Nanobody design against thioredoxin domain-containing protein 17

The target is thioredoxin domain-containing protein 17 from lice (Phthiraptera), or possibly one domain of it.

Target sequence: MVTEVHVDGYDALNELLHSLNPETKLVLYFAGQVNDKGENWCPDCQAAEPIVKEVLEECSKKNFTFIHVSVGSREEWKDPNCKFRTDERFKLTSVPTLIKFHSVERLNDIECQDKENIRMLFEDL

Starting nanobody, numbered sequentially along the chain: DVQLVESGGGLVQPGGSLRLSCAASESSFSKYAMAWYRQGPGEQRELVAVIFSGGSTDYADSVKGRFTISRDNAKNMVYLLMSNLRPEDTAVYYCNRLNDEPWGQGTQVTVSS

A model of the two together, with the target as the first chain:
């Protein structure tokens, strides 16, 4: 079973990460904020969302935690002091980004739009 | 080894309310995100609600606005207040640390007219 959790912003993510068992198998999905109409200000995030959802649905027999992280508004994301960009654990340069936590494996914005890349990221979970 | 004991389930009519309780045997559980899961007949176990160690929460879309998770760290308790219950909420409900094993016996909630 994949456990899906949503957090909004850096502080909420940090709180959740500190609340997890260190052995938790964890994937982080960073994306822009979604408005009231369900639209993401980030076109690549809008394109990747259904693809990521489809691959997660294939993972019914896997056992990991998937955290959907909103990085906030476009203005917040573009700030060079954005903590998602500066934090050594993340060092984000694009959204969407998928990170297999406690691993060097990650997918950038274009790579997140390819179903096979996501399947490979989840393969050994 | 943390033991978790769920209670408060029962038979209830649609639109009714129940409060589930989860008692933990170890005070260290207050450091962890705690969650309620449920498993309906023939279904996979699913996350219902999570409460982080600092009190932030997240809910499955199917229960948003109807269920409330809370915790009392002094008593090593986690609660799930369920309101406006529907037949599809019928399941065995389990309390655990987020994405952890093993599972307790759970508590049965049956919503039937």
């Amino acid at each position: 079973m994949v456990t899906e959790v949503h957090v909004d912003g850096y502080d909420a993510l940090n709180e959740l990460l500190h609340s997890l068992n260190p052995e938790t198998k964890l994937v982080l999905y960073f994306a822009g904020q979604v408005n009231d109409k369900g639209e993401n200000w980030c076109p690549d995030c809008q394109a990747a969302e259904p693809i990521v959802k489809e691959v997660l649905e294939e993972c019914s027999k896997k056992n990991f935690t998937f955290i959907h992280v909103s990085v906030g508004s476009r203005e917040e994301w573009k700030d060079p002091n954005c903590k998602f960009r500066t934090d050594e654990r993340f060092k984000l340069t694009s959204v969407p980004t998928l990170i297999k936590f406690h691993s060097v494996e990650r997918l950038n914005d274009i790579e997140c739009q390819d179903k096979e890349n996501i399947r490979m990221l989840f393969e050994d979970l | 080894d943390v033991q978790l004991v769920e209670s408060g389930g029962g038979l209830v009519q649609p639109g009714g309310s129940l409060r589930l309780s989860c008692a933990a045997s170890e005070s260290s559980f207050s450091k962890y995100a705690m969650a309620w899961y449920r498993q309906g007949p023939g279904e996979q176990r699913e996350l219902v609600a999570v409460i982080f160690s600092g009190g932030s929460t997240d809910y499955a879309d199917s229960v948003k606005g109807r269920f409330t998770i809370s915790r009392d760290n002094a008593k090593n308790m986690v609660y799930l207040l369920m309101s406006n219950l529907r037949p599809e909420d019928t399941a065995v409900y389990y309390c655990n640390r987020l994405n952890d094993e093993p599972w307790g016996q759970g508590t049965q909630v049956t919503v039937s007219s």

All structures and binding outcomes here were computed, and none came from an assay.

Round 1. The starting design, the first parent, received G54N in CDR2 and L98R and N99G in CDR3. The backbone of G54 had hydrogen-bonded to target E15, L98 had rested on target T3, V5 and L20, and N99 had hydrogen-bonded to target T3 and T65. Predicted affinity fell sharply, and the model could not place the variant reliably. Putting a charge on a largely nonpolar patch and removing the N99 amide were both plausible costs.

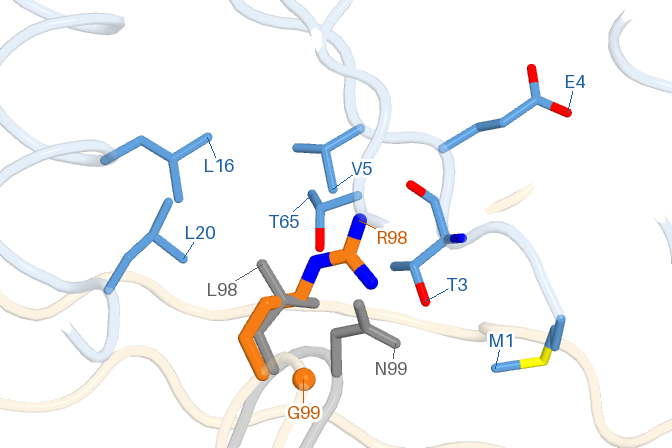
L98R and N99G laid onto the parent's pose near target T3, V5, L20 and T65, with old side chains in gray, new ones in orange and target residues in blue. In every panel, a dashed line is a polar contact in that particular model; some don't hold up in repeat predictions, and the text doesn't count them.

Round 2. K31Y and Y32T in CDR1 were combined with S56N in CDR2. K31 had only grazed target H18 and S19, Y32 had lain against target L20 and N21, and S56 had hydrogen-bonded to target E15. Computed binding went far down, with no dependable pose. Threonine probably could not cover the target loop as the ring had, though no single mutation could be blamed.

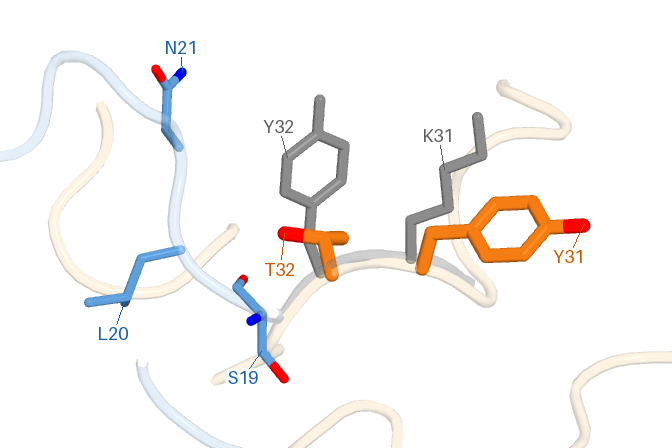
Y32T and K31Y laid onto the parent's pose beside target S19, L20 and N21.

Round 3. Y32R alone replaced the ring that lay on target L20 and N21. The variant came out behind in the prediction. Arginine kept N21 and hydrogen-bonded to the backbone of target S19, but left L20. Farther off, binder Y37 and L47 lost interactions with target T3, and binder V50 with target V5. The new bond apparently did not make up for the ring's nonpolar packing.

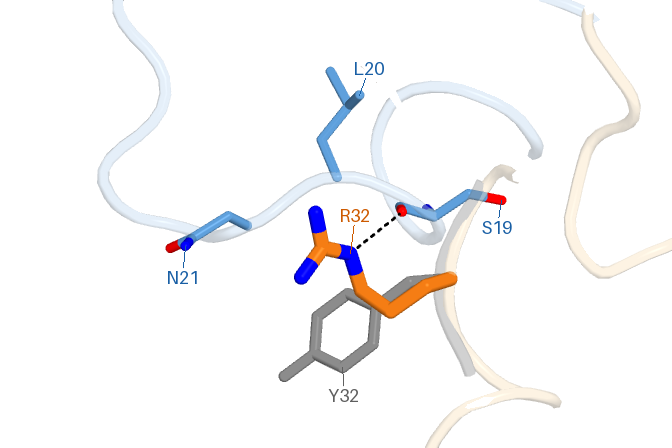
Y32R with target S19, L20 and N21.

Round 4. D58L changed a CDR2 residue that had sat against V5 and H6 on the target's first strand and hydrogen-bonded to the H6 backbone. The variant was predicted to bind much more weakly. Leucine merely brushed the strand, binder V50 and F52 came off target V5, and F52 also left target V7, although contacts appeared at target M1, T3 and F64. The aspartate's bond may have been holding this version of CDR2 against the strand.

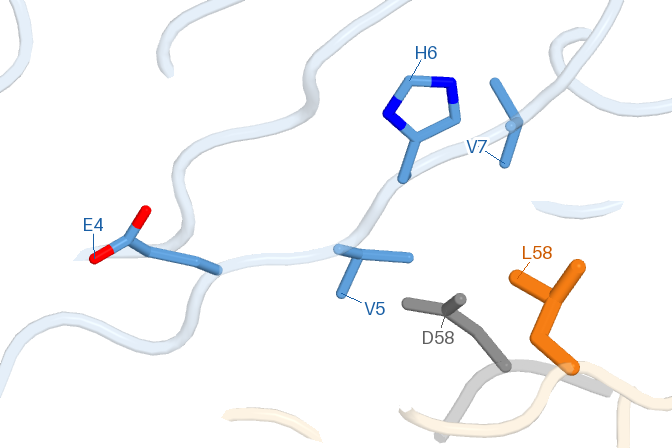
D58L alongside target E4, V5, H6 and V7.

Round 5. D58R reversed the charge of the same residue, the partner of target V5 and H6. By the model, the variant was far less likely to bind, and its placement was uncertain. Like leucine, arginine cannot accept a hydrogen bond through its side chain, and its length may have added crowding.

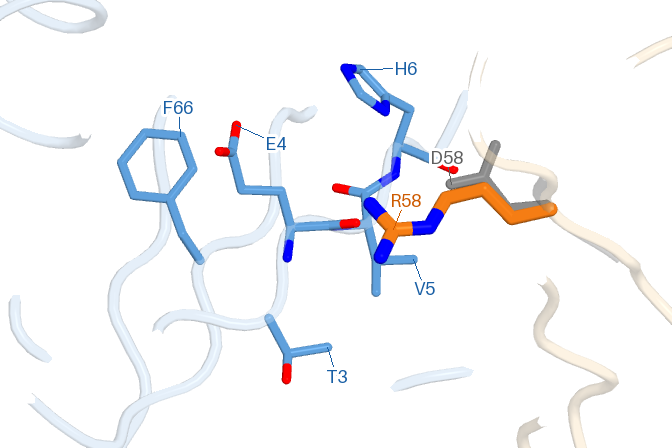
D58R laid onto the parent's pose near target E4, V5 and H6.

Round 6. N99Y put an aromatic ring where the CDR3 asparagine had hydrogen-bonded to target T3 and T65. Predicted affinity fell steeply, and no trustworthy complex emerged. Tyrosine was probably too large to present a polar group where the short amide had met the two threonines.

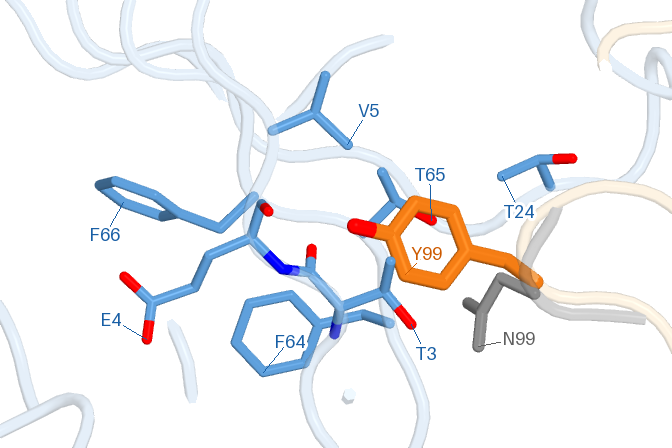
N99Y laid onto the parent's pose near target T3, F64 and T65.

Round 7. F52Y added a hydroxyl to the CDR2 ring that had bridged V5 and V7 on the target's strand and E15 and L16 on its helix. The variant came out far behind in the prediction, without a settled pose. The mostly nonpolar space between strand and helix may have offered neither room nor a partner for a hydroxyl at the ring's tip.

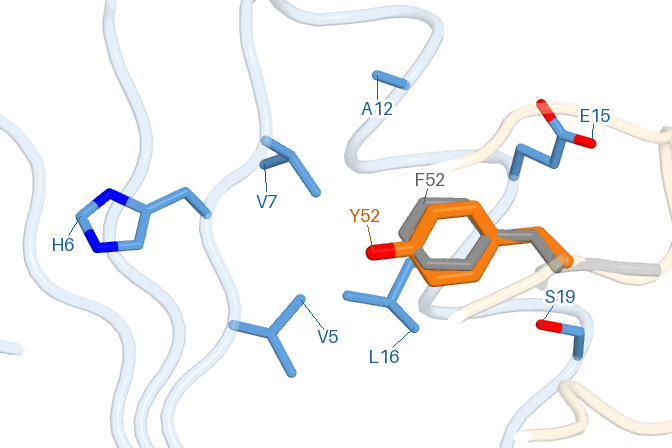
F52Y among target V5, V7, E15 and L16.

Round 8. S53Y enlarged a CDR2 serine that had hydrogen-bonded to target S19 through both backbone and side chain. Computed binding went down by a wide margin, and the model found no convincing placement. Serine's short reach likely suited this close approach to the helix, where a ring would have been hard to accommodate.

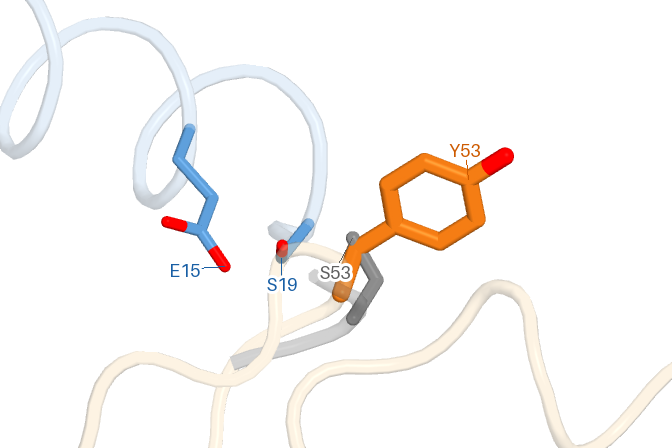
S53Y laid onto the parent's pose beside target E15 and S19.

Round 9. K31R, G54S and N99D were made together. K31 had lightly touched target H18 and S19, the G54 backbone had bonded to target E15, and N99 to target T3 and T65. The variant was predicted to bind far more weakly. It docked differently: R31 skimmed S19, S54 had no lasting contact, and D99 hydrogen-bonded to target N21 and T24 instead. Even these conservative mutations seemed, in combination, to upset the original arrangement.

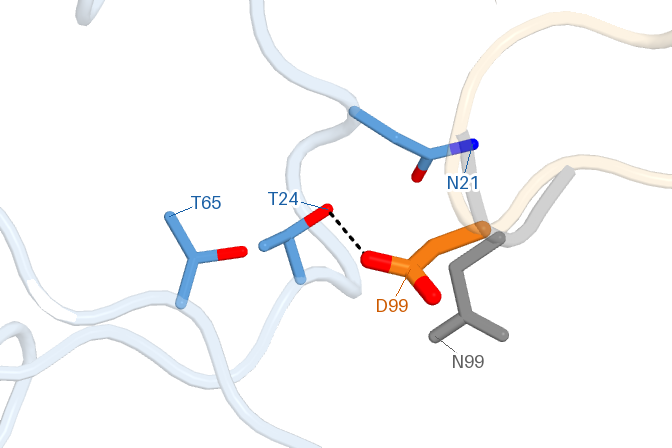
N99D with target N21, T24 and T65, the old binder laid onto the new pose.

Round 10. F52W, S56R and D58L all lay in CDR2. F52 had spanned target V5, V7, E15 and L16, S56 had bonded to target E15, and D58 to the backbone of target H6. Predicted affinity fell heavily, leaving no reliable pose. D58L had already been costly alone, and tryptophan may have overfilled the space at 52. Any attraction between arginine and E15 was not enough to compensate.

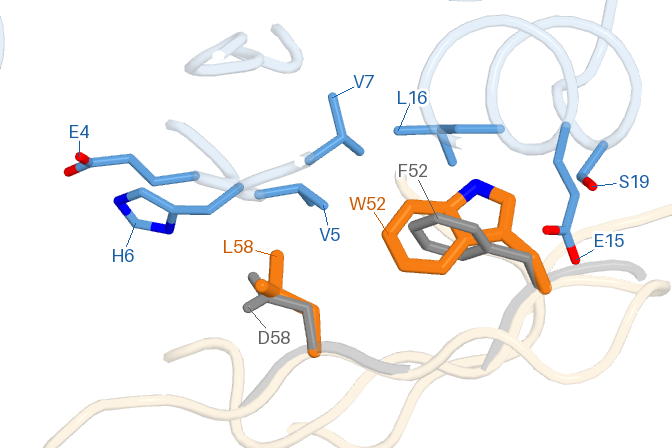
F52W and D58L laid onto the parent's pose near target V5, H6, V7, E15 and L16.

Round 11. L98I moved the branch point of the CDR3 side chain that rested on target T3, V5 and L20. Computed binding went up. Isoleucine kept T3 and L20 and exchanged V5 for target T65, while binder framework residue R45 came to lie against target M1. The new shape probably fitted this spot a little differently while staying nonpolar. This variant became the parent.

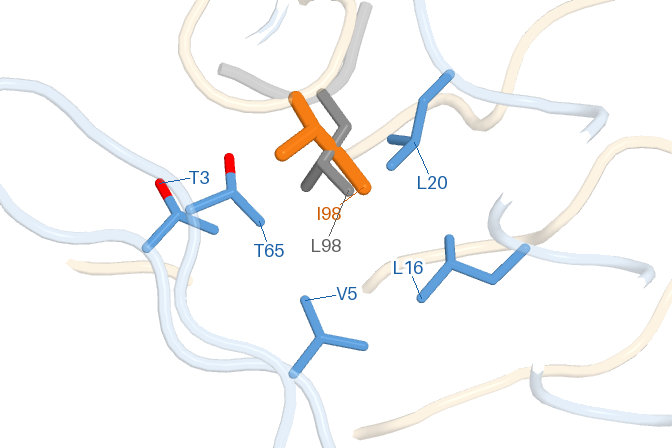
L98I with target T3, V5, L20 and T65.

Round 12. K31G, S56N and D58I were tried next. K31 had been at the fringe of target H18 and S19, S56 had bonded to target E15, and D58 had held target V5 and H6. The model rated the variant much less likely to bind. G31 remained peripheral and N56 kept a bond to E15, but I58 only grazed the strand. Binder V50 and F52 lost the same strand contacts as in round 4, which pointed to position 58 as the likely cause.

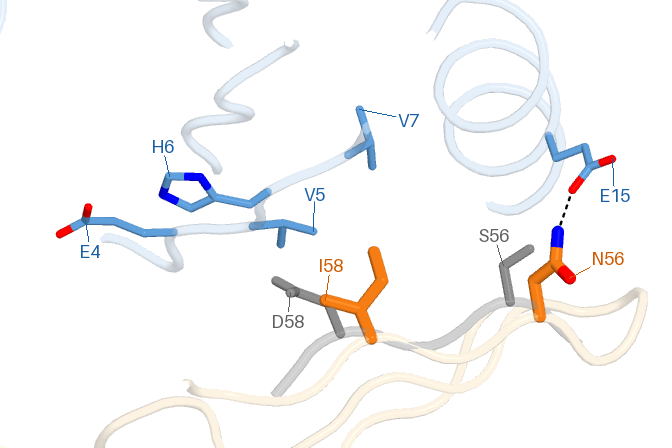
D58I and S56N with target V5, H6, V7 and E15.

Round 13. Y32H, S53P and S56A altered the binder residues that met target L20 and N21, S19, and E15, respectively. The variant finished far behind in the prediction and could not be docked with confidence. Proline lacks a backbone NH, and neither it nor alanine has a hydroxyl, so weaker hydrogen bonding to the helix was a reasonable suspect.

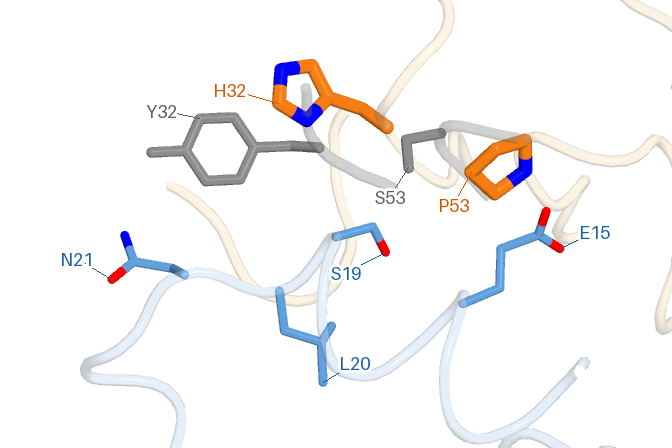
S53P and Y32H near target E15, S19, L20 and N21.

Round 14. F52T, G54M and D58I reworked CDR2. F52 had covered target V5, V7, E15 and L16, the G54 backbone had bonded to target E15, and D58 to the backbone of target H6. The variant was predicted to bind more tightly. T52 hydrogen-bonded to E15 and stayed against L16, M54 lay along E15, and I58 and binder L47 settled onto V5. Binder V50 left V5, and binder G55 and S56 gave up their backbone bonds to E15. Removing the ring may have let isoleucine reach the strand as it had not in round 12, though the mutations were not separated. All three were carried forward in the new parent.

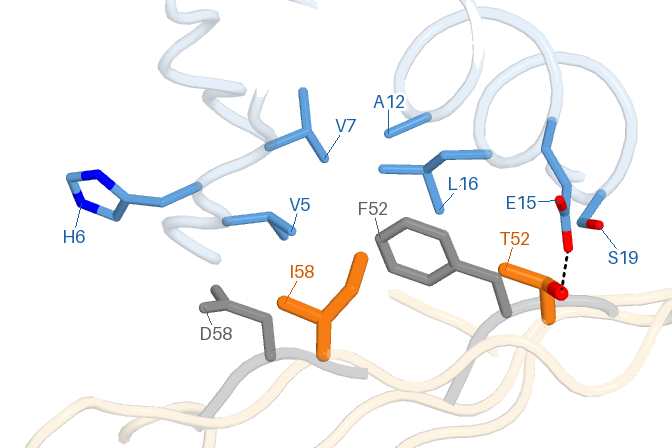
F52T and D58I with target V5, H6, V7, E15 and L16.

Round 15. I98L restored the original leucine where isoleucine had touched target T3, L20 and T65. Predicted affinity was essentially unchanged. Leucine retained only L20, and binder N99 lost its packing against target F64. The contacts did not explain the tie, but isoleucine's earlier advantage seemed to depend on the surrounding design. The parent, with I98, was kept.

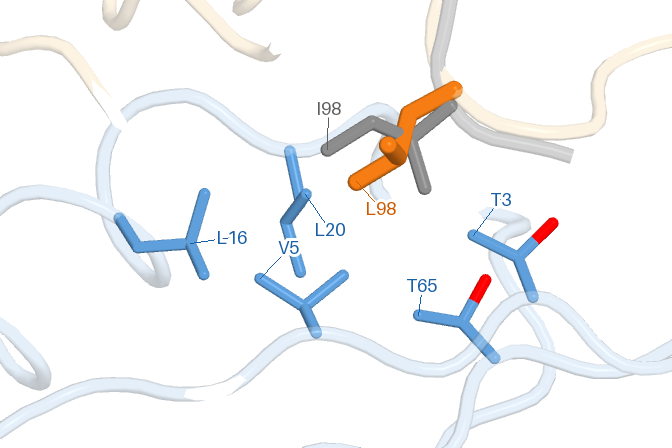
I98L with target T3, L20 and T65.

Round 16. D100L replaced a CDR3 aspartate that had made no persistent contact with the target. Predicted affinity rose. Leucine lay against N21 and E23 in the target loop, and binder Y32 extended to target P22, while binder I98 left target L20 and T65 and binder N99 stopped packing against target F64. The gain probably came from covering more of the loop, and perhaps from removing a negative charge near E23. This design became the parent.

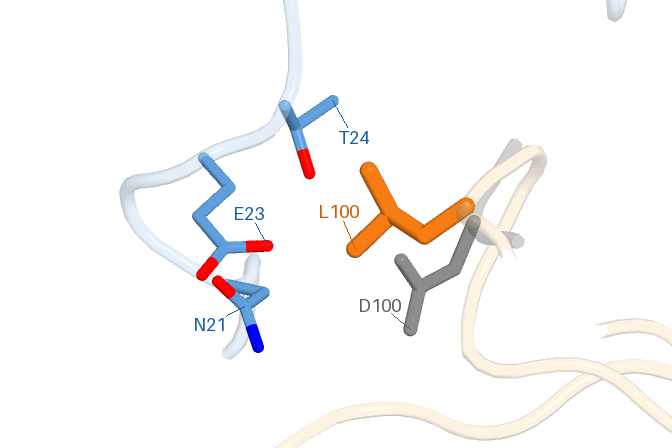
D100L beside target N21, E23 and T24.

Round 17. N99I replaced an asparagine that by now lay against target T3 and hydrogen-bonded to the backbones of target M1 and F64. Computed binding went down drastically, with no credible pose. Isoleucine is similar in size but has no polar side-chain group, which suggested that hydrogen bonding mattered here as well as fit.

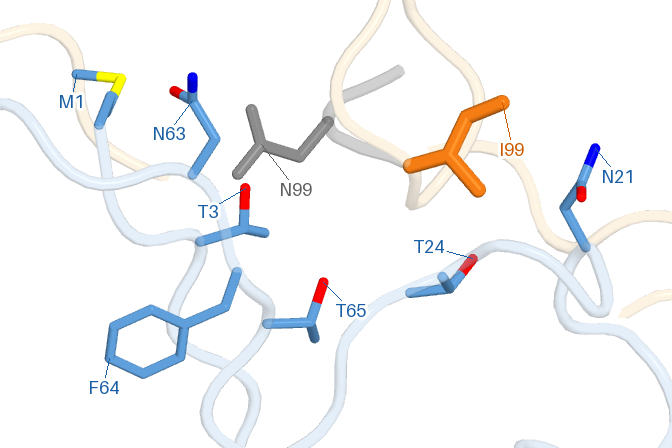
N99I laid onto the parent's pose near target M1, T3 and F64.

Round 18. E26N and Y32L in CDR1 were combined with S56N. E26 had just reached target N21, Y32 had covered target L20, N21 and P22, and S56 had bonded to target E15. The variant came out well behind in the prediction. N26 had no steady partner, N56 kept the E15 bond, and L32 held only N21. Binder I98 regained target L20, but binder L100 lost target E23. Reduced coverage of the loop was the likeliest cost, in keeping with round 3.

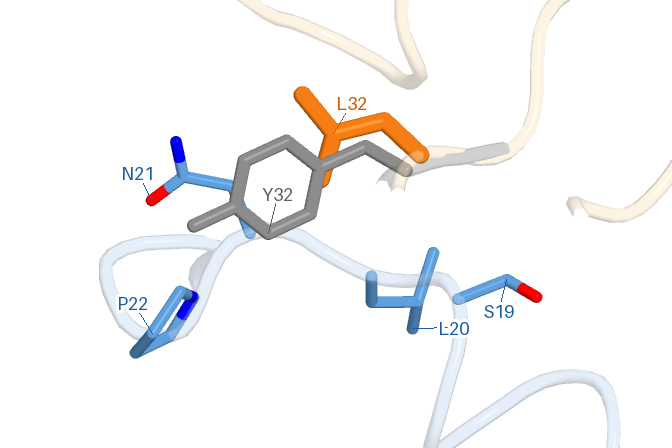
Y32L with target L20, N21 and P22.

The best design overall came from round 16 and carried F52T, G54M, D58I, L98I and D100L. It was predicted to bind far more tightly than the start, with a confidently modelled interface.

Final sequence: DVQLVESGGGLVQPGGSLRLSCAASESSFSKYAMAWYRQGPGEQRELVAVITSMGSTIYADSVKGRFTISRDNAKNMVYLLMSNLRPEDTAVYYCNRINLEPWGQGTQVTVSS

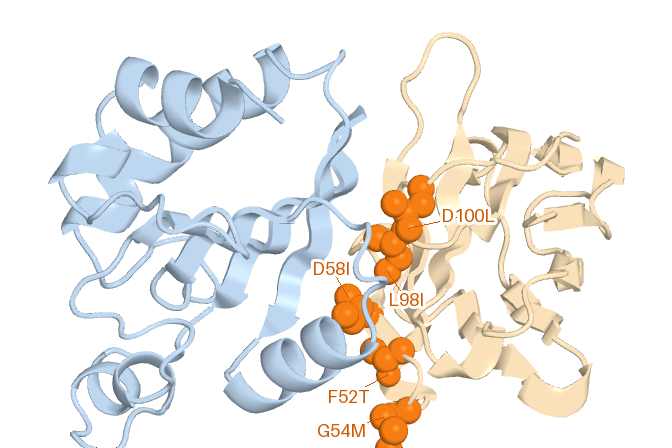
The whole final complex, with the target in pale blue, the binder in pale orange and side chains that differ from the start as orange spheres.

The predictions favored a binder that spanned the target's first strand, its helix and the following loop. At the strand, framework residues Y37, R45, L47 and W103 and CDR2 residue I58 covered target M1, T3 and V5, while a neutral amide at binder 99 bonded to the target backbone. At the helix, target E15 was met by small hydroxyl side chains at binder 52 and 56 and by methionine at 54, and target S19 paired with the backbone of binder A33. At the loop, target L20 through E23 favored tyrosine at binder 32 and leucine at 100. Either isoleucine or leucine served at binder 98 in the later design.

The predictions argued against replacing binder N99 or Y32, putting a bulky ring at 53, or enlarging the ring at 52. They also argued against removing D58 while F52 remained: isoleucine at 58 was favored only together with T52 and M54, so those three are best treated as a set.